Scientist: The target is a Hymenobacteraceae sensor of an ECF-type sigma factor, possibly one domain of it: MKVTHLLFLFLLLTASSAFAQGQKKETPEERKARIEKIESAKIAFITDKINLTGDQAQRFWPLYQEYDRRKNELRQKSRSYRDESLSNLTDEQIEAGLQTRLSIRQRELELDKEYMDKYLRIITPRQLALFYRSEREFTKLLLERLQTAKK

The starting design is a 92-residue minibinder: NDEEPIDDSEEVDEKIDELGALARKWAKELQAAAARDAASGDPAAMAATAAKKNEYFQILIEKMLKLFDNYVVSFGQFKDILEIIFDFDRSV

How does it sit?

Colleague: Its acidic first helix faces target Arg75, Arg79, Arg82 and Arg101. Its second follows the target helix around Leu143, and its third brings hydrophobic side chains against target Ile38 and Leu142. These structures and every shift in binding are computed predictions, unconfirmed by measurement.

Scientist: With that as the reference, what does Q58S do in the second helix?

Colleague: Predicted binding is about the same. Gln58 hydrogen-bonds to the backbone of target Gln147 and touches Lys151. The shorter serine loses Lys151 but still makes a backbone hydrogen bond with Gln147.

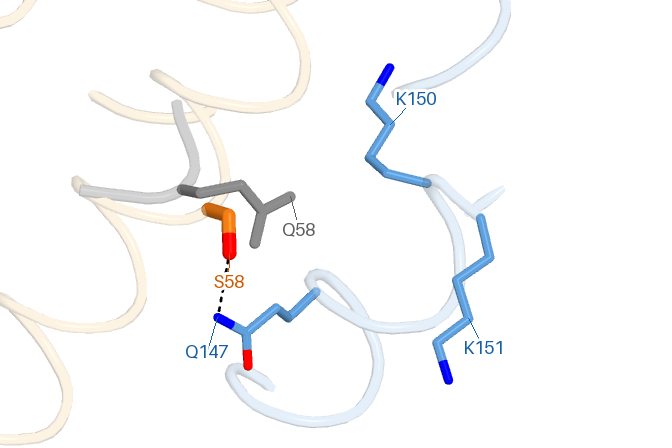
Q58S beside target Gln147, Lys150 and Lys151, with the old side chain gray, the new one orange and target residues blue. Dashes in these pictures mark polar contacts in a single prediction; a bond that most other predictions lack is treated as absent in the text.

Scientist: And S9K, in the first helix?

Colleague: It comes out level. Ser9 only grazes target Arg75 and Glu108, and lysine finds no lasting partner, so its charge appears to go unused.

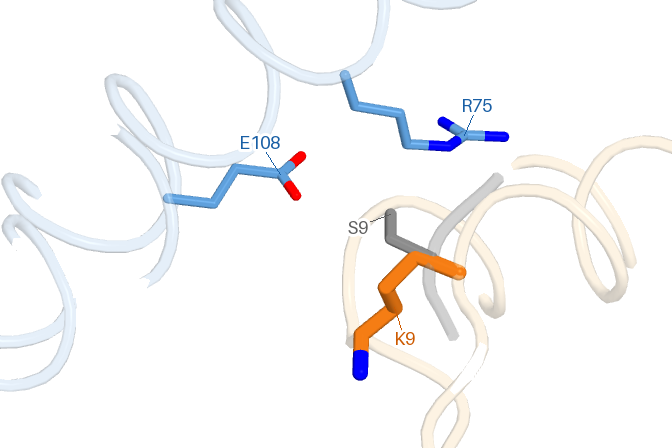
S9K with target Arg75 and Glu108.

Scientist: What about D89Q, late in the third helix?

Colleague: The prediction hardly moves. Neutral glutamine gives up the salt bridge to target Lys150 while staying against Phe19, which suggests that bridge is dispensable.

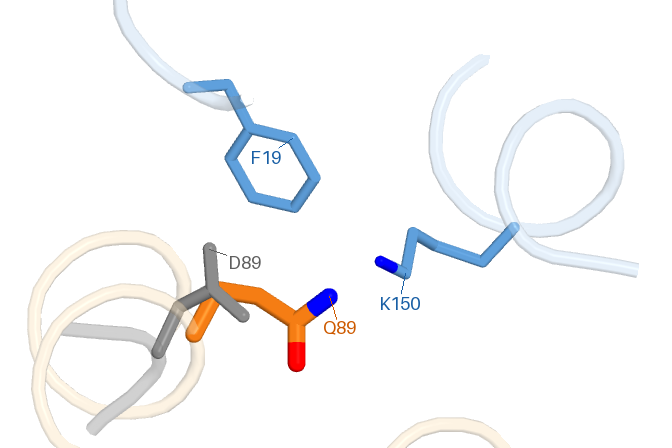
D89Q with target Phe19 and Lys150.

Scientist: How does D13I fare in the first helix?

Colleague: It ties with the reference. Asp13 lies against target Arg75 and Arg79, pairing with Arg75's charge. Isoleucine touches Arg82 instead, and binder Glu10 loses its hydrogen bond to target Ser78. The contacts don't explain why these losses are tolerated.

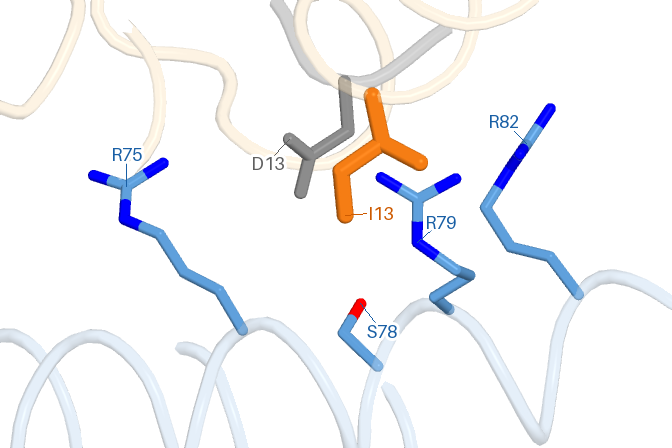
D13I with target Arg75, Ser78, Arg79 and Arg82.

Scientist: What happens with E83W, in the third helix?

Colleague: Binding is predicted to stay much the same. Tryptophan forfeits glutamate's salt bridge to target Arg31 but spreads across Pro28, Arg31 and Ile35. Nonpolar contact may compensate for the lost charge pair.

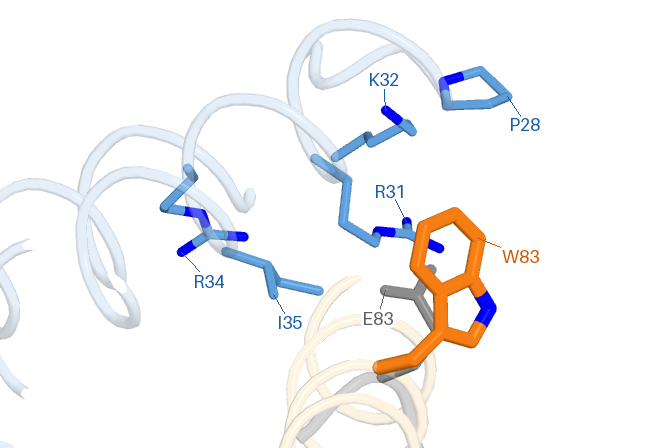
E83W with target Pro28, Arg31, Arg34 and Ile35.

Scientist: And E83D at the same position?

Colleague: That is predicted to improve binding, and it becomes the reference. The shorter acid keeps the bridge to target Arg31 and adds one to Arg34. Engaging both arginines plausibly outweighs sitting near the like-charged target Glu26 and losing binder contacts with target Phe19.

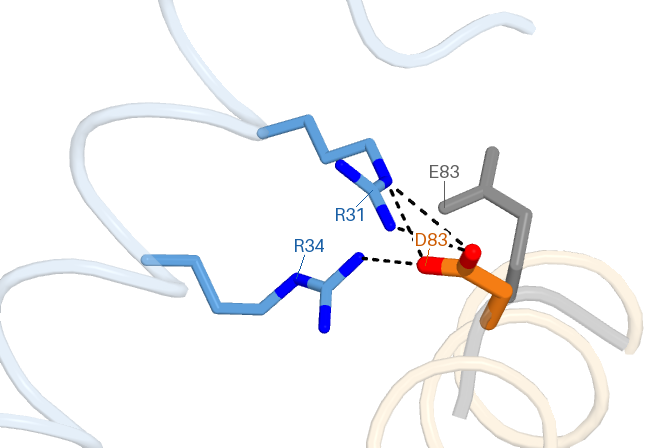
E83D with target Arg31 and Arg34.

Scientist: Carrying E83D forward, what does F68Y do in the second helix?

Colleague: It comes out neither ahead nor behind. Tyrosine retains phenylalanine's backbone hydrogen bond with target Arg136 and its contacts with Thr139 and Leu143. It also reaches Lys140, to no evident benefit.

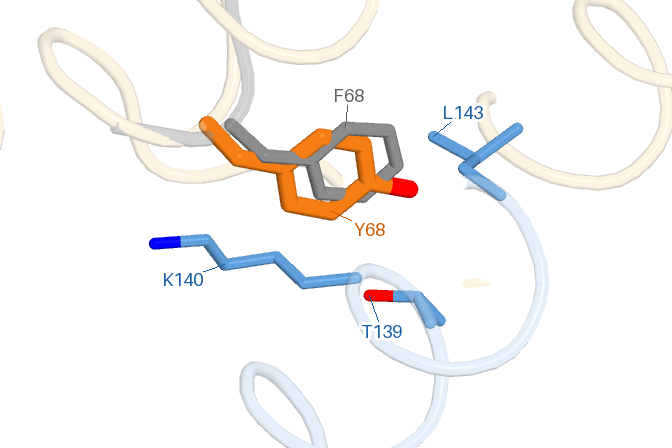
F68Y with target Thr139, Lys140 and Leu143.

Scientist: What about F75Y, in the third helix?

Colleague: The prediction is essentially unchanged. Phe75 rests among target Ile38, Glu39, Lys42 and Asp68. The more polar tyrosine keeps only Lys42 and Asp68, so the ring seems to have some latitude.

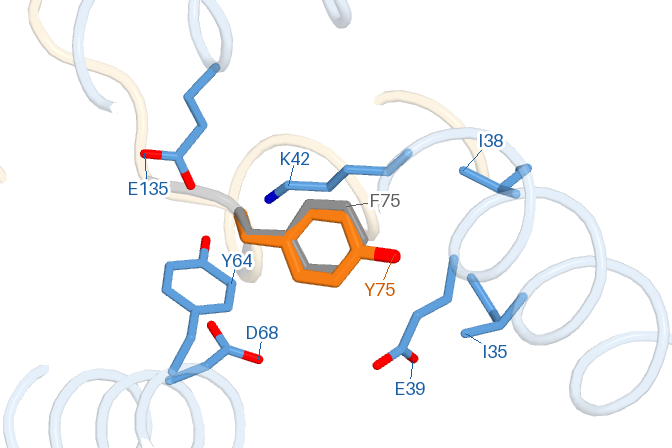
F75Y with target residues including Ile38, Glu39, Lys42 and Asp68.

Scientist: How does F68V compare?

Colleague: This design comes out ahead in the prediction and becomes the reference. Valine loses the backbone hydrogen bond and leaves target Leu143, settling against Arg136, Thr139 and Lys140, while binder Met64 now meets target Leu143. Tyrosine also reaches Lys140 without a gain, so the likelier explanation is that a smaller side chain lets the helices fit together better.

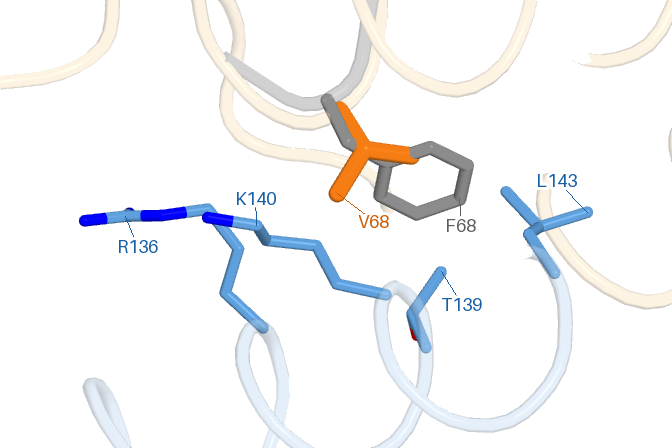
F68V with target Arg136, Thr139, Lys140 and Leu143.

Scientist: With E83D and F68V in place, what does Q58N do?

Colleague: Predicted binding holds steady. The shorter amide loses the hydrogen bond to target Gln147 and only brushes it. Binder Glu62 bonds to that glutamine instead, perhaps making up the difference.

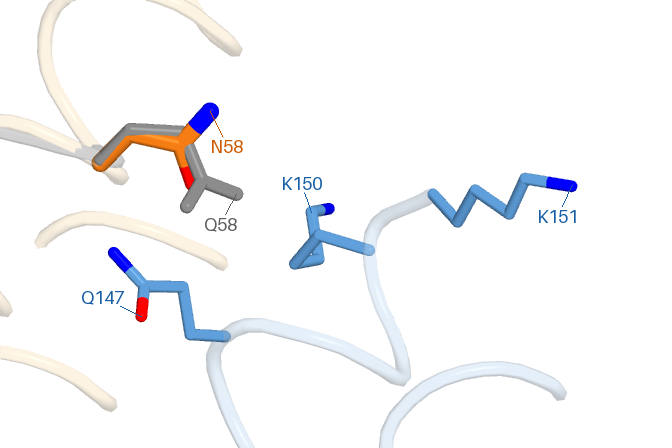
Q58N with target Gln147, Lys150 and Lys151.

Scientist: And D89L?

Colleague: It draws level with the reference. Leucine trades the salt bridge to target Lys150 for hydrophobic contact with Ala15 and Phe19, and binder Met64 leaves target Leu143. The exchange appears roughly even.

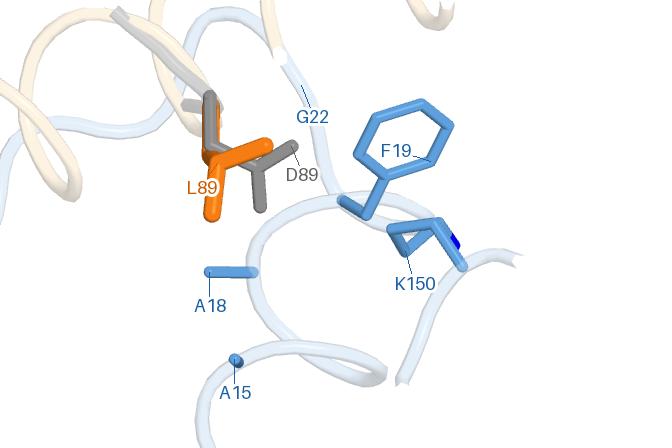
D89L with target residues including Ala15, Phe19 and Lys150.

Scientist: What does the prediction make of S9F?

Colleague: It shows little difference. Where serine scarcely reaches the target, the ring lies against target Leu74, Arg75, Ser78, Ile104 and Glu108. Why that broader contact brings no advantage is unclear.

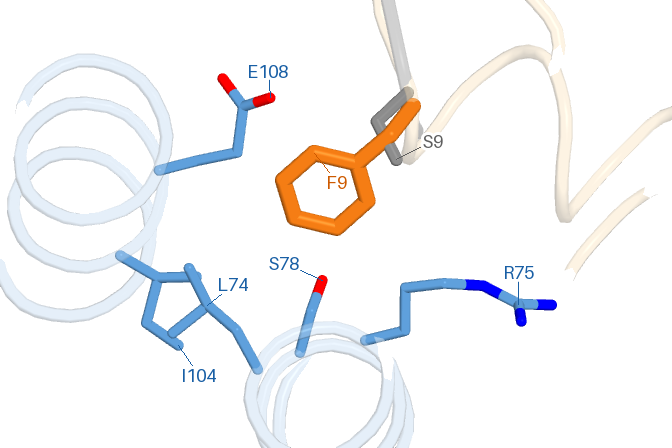
S9F with target Leu74, Arg75, Ser78, Ile104 and Glu108.

Scientist: How about E14D, in the first helix?

Colleague: Modelled binding stays about where it is. Glu14 simply leans on target Arg82, whereas aspartate forms a salt bridge with it. Binder Asp17 loses its own bridge there, and a bridge to target Arg79 passes from binder Asp80 to Asp13. The acids seem merely to swap partners.

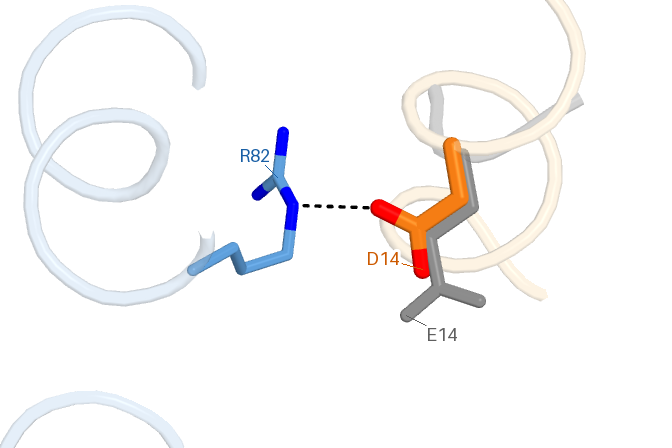
E14D with target Arg82.

Scientist: And F75W?

Colleague: The two designs come out even. Tryptophan keeps phenylalanine's neighbors, reaches target Phe138 and hydrogen-bonds to Glu39. Binder Val68 loses touch with target Thr139, which may offset those gains.

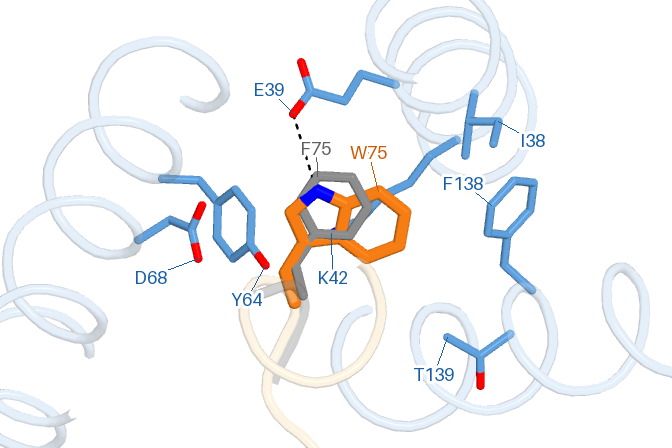
F75W with target residues including Ile38, Glu39, Lys42 and Phe138.

Scientist: What does I85E do in the third helix?

Colleague: It is predicted to impair binding severely, so Ile85 stays. Isoleucine only skims target Leu146, but glutamate has no stable target contact and the whole binder shifts. Binder Glu10, Asp13 and Val68 lose interactions with target Ser78, Arg75 and Thr139 respectively, although others form. A charge is probably costly near the nonpolar target Leu146 and Phe19, something isoleucine's sparse contacts would hardly suggest.

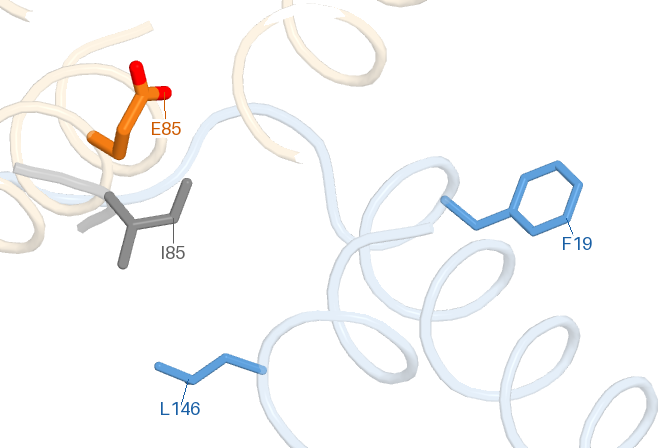
I85E with target Phe19 and Leu146.

Scientist: Where does Q58Y land?

Colleague: About level in the prediction. Tyrosine lies along target Gln147 and, like glutamine, makes a backbone hydrogen bond with it. Binder Glu62 also bonds there, while binder Met64 loses target Leu143.

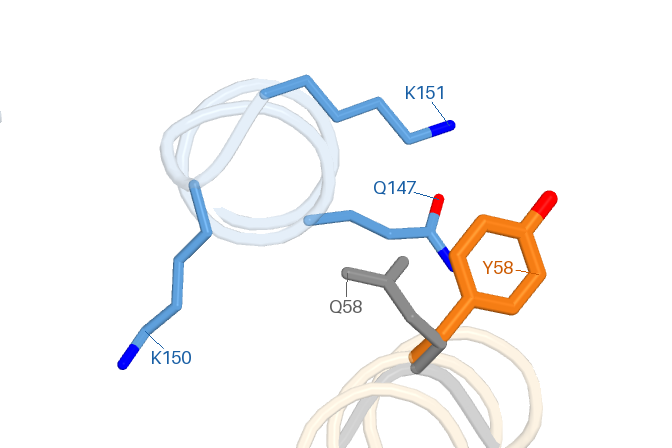
Q58Y with target Gln147, Lys150 and Lys151.

Scientist: And S9Q?

Colleague: No clear change in binding is predicted. Glutamine extends further than serine to rest against target Lys71 and Glu108, while binder Glu10 loses its hydrogen bond to target Ser78, possibly cancelling any benefit.

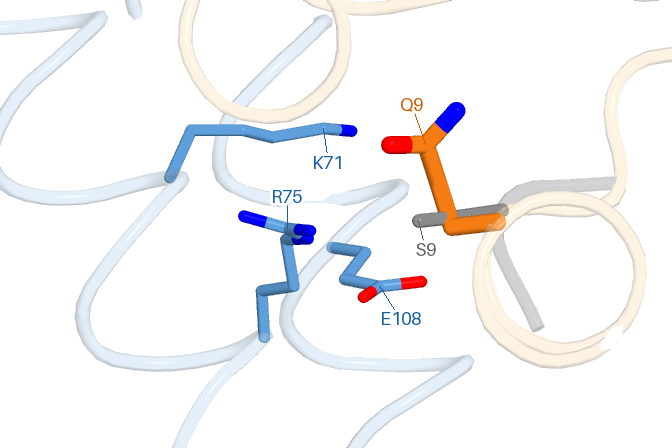
S9Q with target Lys71, Arg75 and Glu108.

Scientist: Which design is best overall?

Colleague: The one carrying E83D and F68V comes out far ahead of the start, with a confidently predicted interface: NDEEPIDDSEEVDEKIDELGALARKWAKELQAAAARDAASGDPAAMAATAAKKNEYFQILIEKMLKLVDNYVVSFGQFKDILDIIFDFDRSV

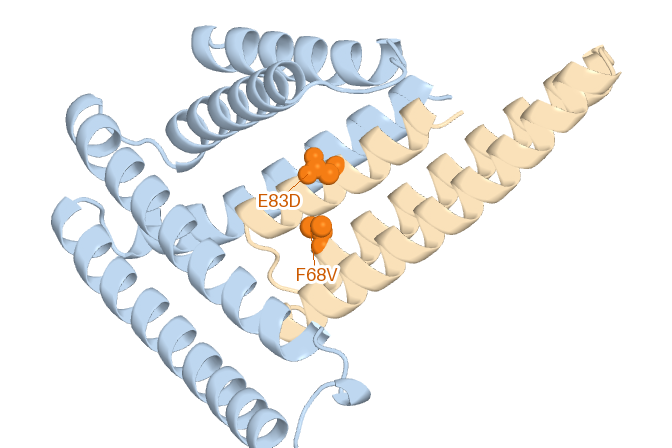
The final complex, with the target pale blue, the binder pale orange and the E83D and F68V side chains as orange spheres.

Scientist: So what does this target want from a binder?

Colleague: The predictions favor a hydrophobic center flanked by acids. Binder Ile61, Met64, Leu65, Phe78 and Leu82 cover the patch around target Leu142 and Leu143, while binder Glu10, Asp13, Asp17 and Asp80 pair with target arginines. Most of those roles are inferred from the structure alone.

The clearest preferences are for a short acid at binder position 83, bridging target Arg31 and Arg34, and a compact hydrophobic side chain at position 68 in place of a ring. Position 75 accepts phenylalanine, tyrosine or tryptophan, and the changes tried at 9, 13, 14, 58 and 89 make little difference, so extra bulk or contact alone is no reason to expect tighter binding. Above all, the predictions favor keeping nonpolar isoleucine at binder position 85 and avoiding an acid there.